User: The target is the DUF6455 domain-containing protein from Roseivivax: MRPQPLGDPRRHLMRVRRMAKAIGADPAAARNSGVIEHAEWAEIVTRCRSCGAPERCDDWLDAHEESPDAMPGCLNARILEKLKP

The starting antibody Fv, numbered sequentially along each chain, is: VH: EVQLQESGPSLVKPSQTLSLTCSVTGDSITNNFWSWIRKFPGNKLEYMGYISRRGNTQYHPSLKSRISITRDTSKNQYYLQLNSVTTEDTATYYCASLTKIVWGAGTTVTVSS VL: DIVLTQSPATLSVTPGDSVSLSCRASQSIFDSLHWYQQKSHESPRLLIKYADLLLSGIPSRFSGSGSGTDFTLSINSVETEDFGMYFCQQSNETPRTFGGGTKLEIK

Backbone model:
Amino acid sequence: MRPQPLGDPRRHLMRVRRMAKAIGADPAAARNSGVIEHAEWAEIVTRCRSCGAPERCDDWLDAHEESPDAMPGCLNARILEKLKP
Amino acid sequence: EVQLQESGPSLVKPSQTLSLTCSVTGDSITNNFWSWIRKFPGNKLEYMGYISRRGNTQYHPSLKSRISITRDTSKNQYYLQLNSVTTEDTATYYCASLTKIVWGAGTTVTVSS
Amino acid sequence: DIVLTQSPATLSVTPGDSVSLSCRASQSIFDSLHWYQQKSHESPRLLIKYADLLLSGIPSRFSGSGSGTDFTLSINSVETEDFGMYFCQQSNETPRTFGGGTKLEIK
Repeated sequence: MRPQPLGDPRRHLMRVRRMAKAIGADPAAARNSGVIEHAEWAEIVTRCRSCGAPERCDDWLDAHEESPDAMPGCLNARILEKLKP
Repeated sequence: EVQLQESGPSLVKPSQTLSLTCSVTGDSITNNFWSWIRKFPGNKLEYMGYISRRGNTQYHPSLKSRISITRDTSKNQYYLQLNSVTTEDTATYYCASLTKIVWGAGTTVTVSS
Repeated sequence: DIVLTQSPATLSVTPGDSVSLSCRASQSIFDSLHWYQQKSHESPRLLIKYADLLLSGIPSRFSGSGSGTDFTLSINSVETEDFGMYFCQQSNETPRTFGGGTKLEIK
């Protein structure tokens, strides 16, 4: 079993932000209100960096400026659902 | 609080167009994804489609040729039009918010001569 | 279309019993499986999103589990207000589809 390097932190941060925007989640508001802490936000980004389908995610995000749900198989779907206002 | 109410005819003749209105209070129609779902006799549910925050639509493929979902932001309403109905379109029709998880009470439509 | 098969079709129990309702998908839907309750003469009510995310305001006796093709809704110690229909629904691909439902009824 070979190690799987984490994806680029800047690209995955942007993927998380785009996914949140598309589904109407607001991570900044959630952090400001205490719904999630800074450490939880870092976990969301790190989880996205472990995703095995970043190119499929980019394609999906390009096709979905808005969506009622996160991309199927998105590792952050459940936590982003909690971040909807 | 967000509330949704369906309105429209309870009886439609075959081959006609079924037209329903969903009136939304407590939120702006542009803030959410708004859907139509129907429940057939025998408790089968079918997701018909939605209109997005920006006004874009997605429809069930089997209905695509005869369904239209539209909205009027000044009235805070969205609409279902289903063309060329048959008796198999007899169902209870619900409007529902996808992201705030609120449903209307439903309206029963019978398609009969 | 993704077919969701719910079993059993009817489940007769006494209040206080614990139950599990099954939903099986015709292909993998990851965790994009959601559970609704519909009581007589009421609108459907969303209980659980993404297989196991219990929504705010839903009693903690409800829980969900599963991923891929096999999913379970569990009710620990059924209460009288829990009787009614339970539907699963997938959002993995268009069209979104519902299962045929499980009727939870008093024995």

All structures and effects discussed here come from prediction rather than measurement and may not reflect real binding.

How does VH Tyr50Lys/VH Arg54Leu/VL Ser32Phe fare against this starting baseline?

Model: It is predicted to fare far worse. In the baseline, VH Tyr50 rests on target Pro68, VH Arg54 forms a salt bridge with target Glu65, and VL Ser32 grazes target Pro72. Leucine cannot keep that charge pairing, but the variant has no reliable pose to show which mutation matters.

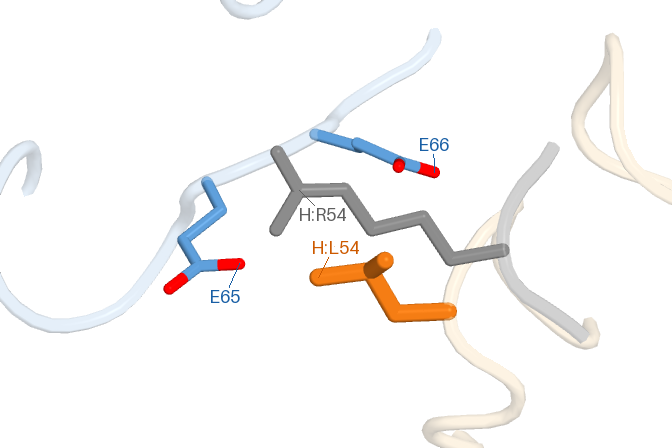
VH Arg54Leu beside target Glu65 and Glu66, with the old side chain gray, the new one orange and target residues blue. Throughout, dashed lines are the polar contacts of just the one model drawn; the discussion ignores those that don't recur across predictions.

User: Does VH Phe33Arg/VH Tyr50Ile/VL Asp31Gln/VL Arg96Lys make a weaker binder?

Model: Yes, much weaker in the prediction, with no dependable placement. It removes the VH Phe33 ring lying along target Glu66, Ser67 and Pro68, and the neighboring VH Tyr50 ring. It also alters the salt bridges from VL Asp31 to target Arg78 and VL Arg96 to target Asp69.

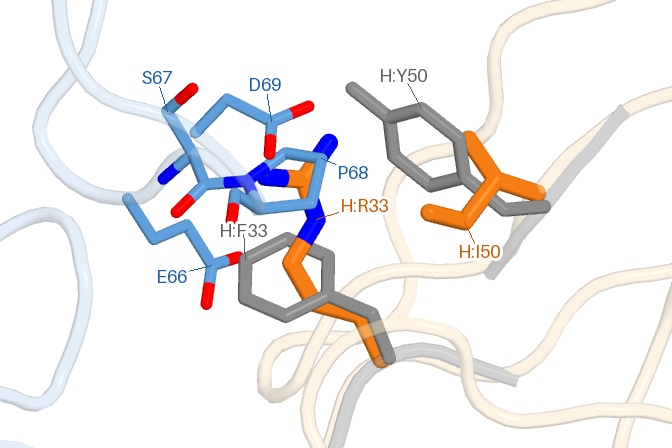
VH Phe33Arg/VH Tyr50Ile laid onto the baseline pose, near target Glu66, Ser67, Pro68 and Asp69.

User: Would VL Phe30Gln/VL Tyr50Trp be preferred over the baseline?

Model: No, the baseline is expected to bind far better. VL Phe30 covers target Pro72 and Gly73, while VL Tyr50 lies against helical target residues Ala77, Arg78 and Glu81. Glutamine may cover less and tryptophan may fit poorly, though the variant's position is uncertain.

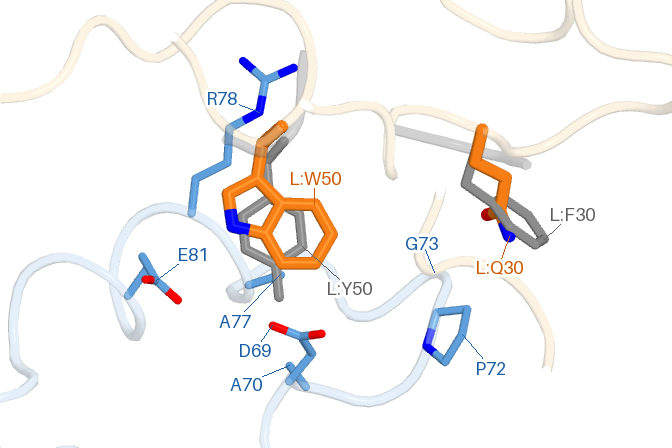
VL Phe30Gln/VL Tyr50Trp near target Pro72, Gly73, Ala77, Arg78 and Glu81.

User: What happens to binding with VH Phe33His/VL Arg96Leu?

Model: Predicted binding drops sharply, and no convincing complex emerges. Histidine offers target Pro68 a smaller, more polar ring, and leucine cannot pair with target Asp69. Either could be responsible.

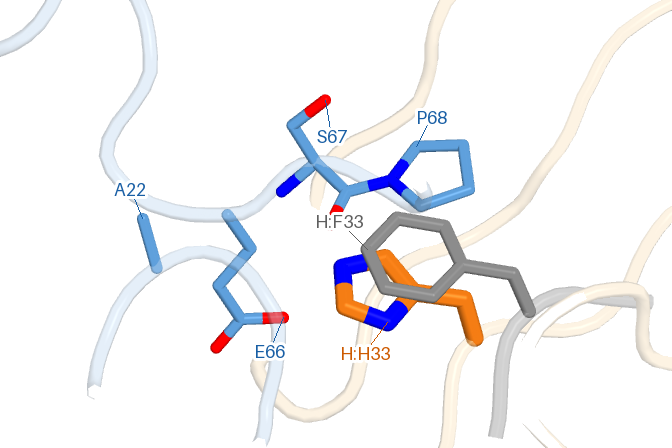
VH Phe33His near target Ala22, Glu66, Ser67 and Pro68.

User: How does VL Asp31Val/VL Asn92Ala compare?

Model: It fares better in the model and becomes the baseline. VL Val31 trades a salt bridge for packing against target Arg78, whose long side chain offers nonpolar surface. VL Asp52, already paired with that arginine, now packs against it too, and VL Ala92 retains contact with target Pro72. Less polar side chains may suit this patch, though neither mutation is tested alone.

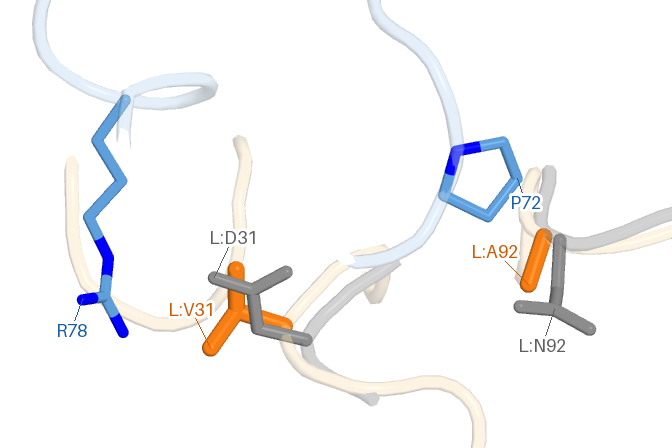
VL Asp31Val/VL Asn92Ala with target Pro72 and Arg78.

User: Is VH Phe33Tyr/VH Tyr50Val/VH Lys100Arg/VL Val31Tyr a weaker binder?

Model: Yes, far weaker by prediction, and its pose is unresolved. Both rings on target Pro68 change, as do VL Val31 against target Arg78 and VH Lys100, which only brushes target Pro85. Shrinking VH Tyr50 could cost packing, but the cause cannot be singled out.

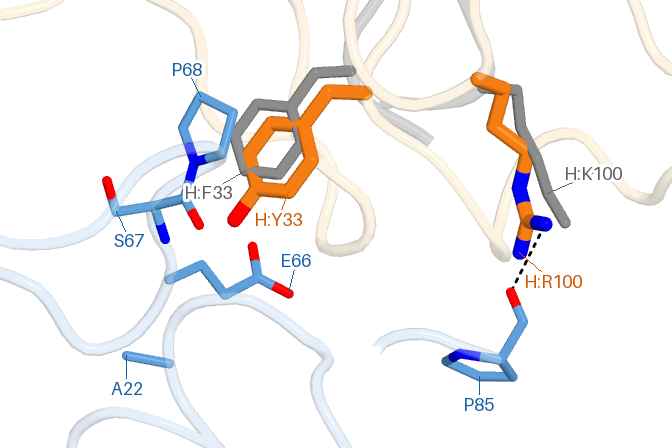
VH Phe33Tyr/VH Lys100Arg near target Ala22, Glu66, Ser67, Pro68 and Pro85.

User: Would VH Arg53Pro/VH Arg54Lys/VH Thr57Leu/VL Asp52Ser be preferred?

Model: Yes, it is predicted to bind better, so it is the new baseline. VH Lys54 keeps the salt bridge to target Glu65, adding packing there and a hydrogen bond from its backbone to target Glu66. VH Pro53 gives up a salt bridge to that same Glu66. VL Ser52 replaces its salt bridge to target Arg78 with a hydrogen bond, and VH position 57 has no lasting contact either way. These contacts do not fully explain the gain, but they suggest some charge pairs are dispensable.

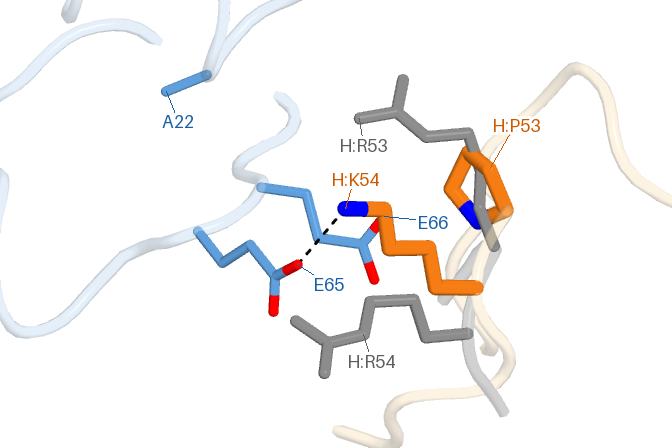
VH Arg53Pro/VH Arg54Lys near target Ala22, Glu65 and Glu66.

User: What does VH Leu98Ile/VL Ser32His do to binding?

Model: It likely stays put in the model, so the baseline remains. VH Ile98 touches target Pro68 as leucine does. VL His32 reaches farther than serine, packing on target Pro72 and hydrogen bonding to the backbone of target Ala70. Target Asp69 gains a hydrogen bond from VL Ser91 but loses its salt bridge with VL Lys49, so the changes may cancel.

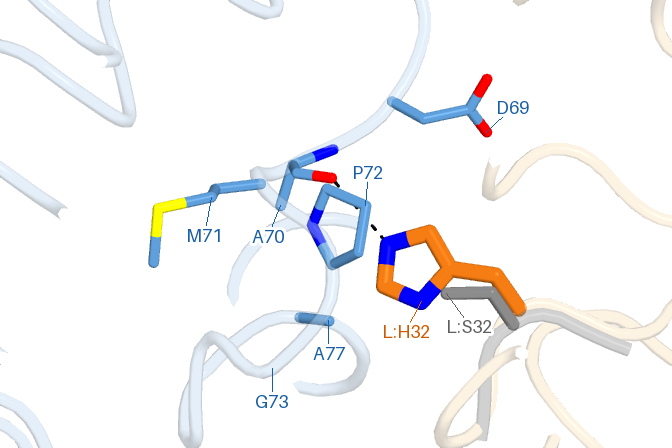
VL Ser32His near target Asp69, Ala70, Met71, Pro72, Gly73 and Ala77.

User: How does VH Lys54Phe/VH Leu98Val fare?

Model: Worse, according to the prediction. VH Phe54 keeps the packing and backbone hydrogen bond at the target's Glu65 and Glu66 patch, but loses the salt bridge. That is a plausible cost on an acidic surface, although the smaller VH Val98, still touching target Pro68, may contribute.

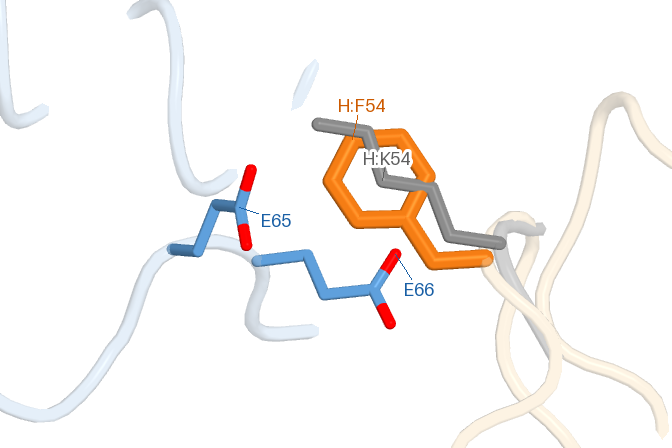
VH Lys54Phe beside target Glu65 and Glu66.

User: Does VL Lys49His/VL Arg96Val weaken binding?

Model: Yes, the predicted loss is large, with no trustworthy pose. Framework residue VL Lys49 pairs with target Asp69 and Glu81, despite the like charge of target Lys84 nearby, and VL Arg96 also pairs with that aspartate. Valine and mostly neutral histidine probably leave those acids poorly compensated.

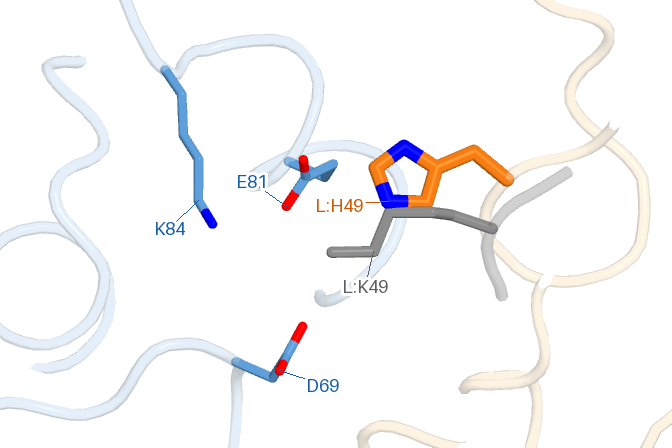
VL Lys49His near target Asp69, Glu81 and Lys84.

User: Would VH Phe33Val/VH Ser52Phe/VL Tyr50Asp be preferred?

Model: No, the model strongly favors the baseline and cannot place this variant reliably. VH loses a ring on target Pro68 and the serine hydroxyl that bonds to target Glu66. In this baseline, VL Tyr50 both packs on the target helix and hydrogen bonds to target Asp69 and the Ala70 backbone. A short, acidic aspartate is unlikely to do both.

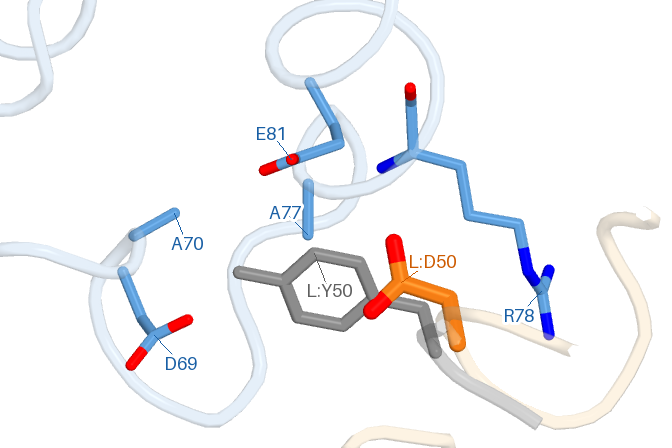
VL Tyr50Asp laid onto the baseline pose, near target Asp69, Ala70, Ala77, Arg78 and Glu81.

User: What happens with VH Tyr50Ile/VL Lys49Arg/VL Tyr50Glu/VL Leu53His?

Model: Expected binding falls steeply, leaving the pose uncertain. Both tyrosines disappear, as does the leucine against target Glu81 and Lys82. VL Arg49 preserves a positive charge, but VL Glu50 could be repelled by target Asp69 and Glu81.

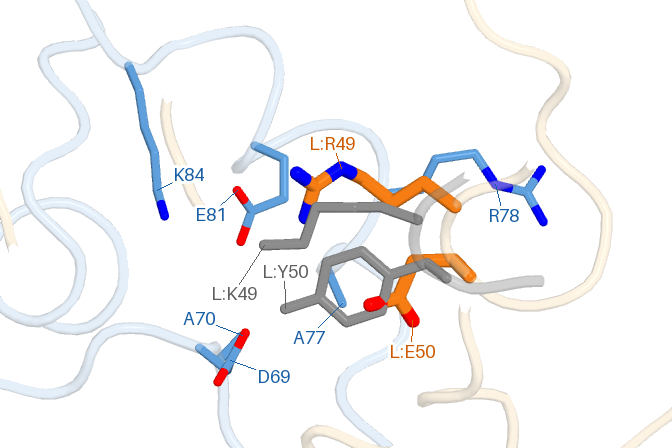
VL Lys49Arg/VL Tyr50Glu near target Asp69, Ala70, Ala77, Arg78, Glu81 and Lys84.

User: How does VH Phe33Asp/VH Pro53Thr compare?

Model: It is predicted to fare far worse, with no clear binding position. VH Pro53 only skims target Glu66, so suspicion falls on replacing the well-packed VH Phe33 with an acid beside that glutamate. An effect on the antibody's loop shape is also possible.

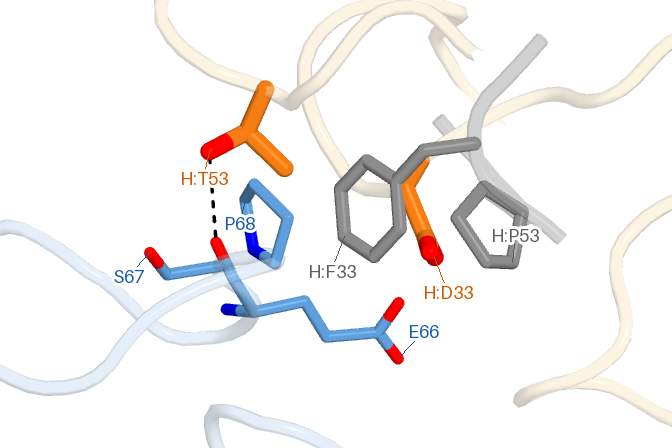
VH Phe33Asp/VH Pro53Thr near target Glu66, Ser67 and Pro68.

User: Is VL Phe30Met/VL Lys49Gly/VL Tyr50Asn/VL Arg96Asn weaker?

Model: Yes, it is modelled as much weaker and finds no credible pose. Both positive partners of target Asp69 are removed, along with the rings against target Pro72 and the helix. The combined loss of charge and packing may be too much.

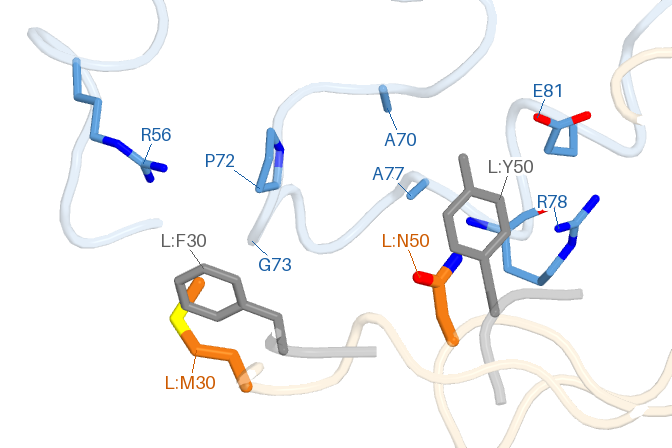
VL Phe30Met/VL Tyr50Asn near target Arg56, Ala70, Pro72, Gly73, Ala77, Arg78 and Glu81.

User: Would VH Trp34Leu/VL Val31Trp/VL Ser32His be preferred?

Model: Yes, it is expected to bind better and becomes the baseline. Where valine meets only target Arg78, VL Trp31 also spreads over target Gly73, Cys74 and Leu75 and hydrogen bonds to the cysteine's backbone. VL His32 packs on target Met71 and Pro72 and bonds to the backbone at Ala70 and Met71, while VL Ser91 gains a bond to target Asp69. VH position 34 has no persistent target contact before or after. Since the earlier histidine variant is neutral, tryptophan is a plausible contributor, but its effect is not isolated.

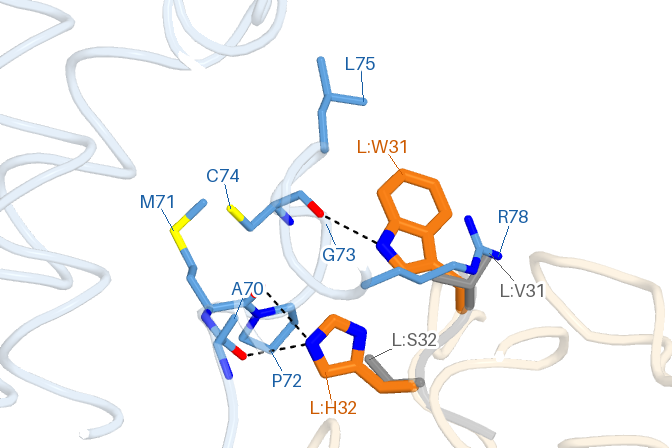
VL Val31Trp/VL Ser32His with target Ala70, Met71, Pro72, Gly73, Cys74, Leu75 and Arg78.

User: What happens to binding with VH Phe33Gln/VL Tyr50Lys?

Model: It goes far down in the prediction, with no settled pose, so the baseline stays. Flexible polar side chains replace the rings on target Pro68 and the helix. Lysine could complement the nearby target acids, but probably cannot reproduce tyrosine's broad packing.

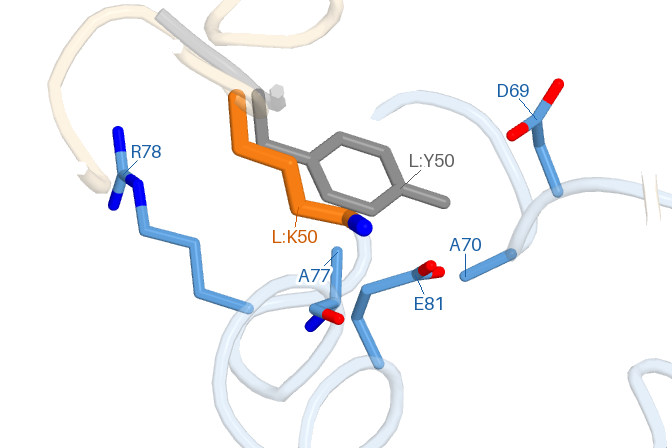
VL Tyr50Lys laid onto the baseline pose, near target Asp69, Ala70, Ala77, Arg78 and Glu81.

User: Which design is best overall?

Model: The current baseline, predicted to bind far better than the start through a confidently modelled interface. It carries VH Trp34Leu/Arg53Pro/Arg54Lys/Thr57Leu and VL Asp31Trp/Ser32His/Asp52Ser/Asn92Ala.

Its sequence is: VH: EVQLQESGPSLVKPSQTLSLTCSVTGDSITNNFLSWIRKFPGNKLEYMGYISPKGNLQYHPSLKSRISITRDTSKNQYYLQLNSVTTEDTATYYCASLTKIVWGAGTTVTVSS VL: DIVLTQSPATLSVTPGDSVSLSCRASQSIFWHLHWYQQKSHESPRLLIKYASLLLSGIPSRFSGSGSGTDFTLSINSVETEDFGMYFCQQSAETPRTFGGGTKLEIK

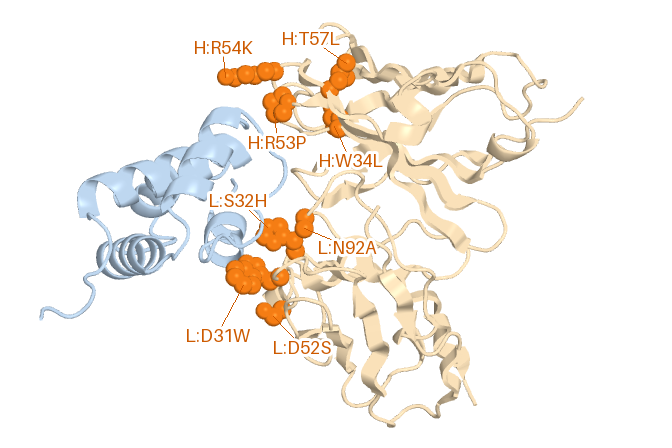
The final complex, with the target pale blue, the binder pale orange and side chains that differ from the start as orange spheres.

User: What does this target want from a binder?

Model: The predictions favor aromatic cover for its loop and adjoining helix: VH Phe33 and VH Tyr50 on target Pro68, VL Phe30 on target Pro72, and VL Tyr50 along target Ala77, Arg78 and Glu81. VL Trp31 and VL His32 extend that cover while bonding to the target's backbone.

They also favor positive partners for its acids, with VH Lys54 at target Glu65, VL Lys49 at target Asp69 and Glu81, and VL Arg96 at target Asp69. Small hydroxyl side chains at VH 52, VL 52 and VL 91 supply hydrogen bonds. Target Arg78 appears content with packing and neutral hydrogen bonds in place of salt bridges.

The predictions argue against replacing VH Phe33 or either Tyr50, stripping those positive charges, or adding acids near target Glu66 and Asp69. Every variant combines mutations, so these patterns are firmer than the verdict on any one residue.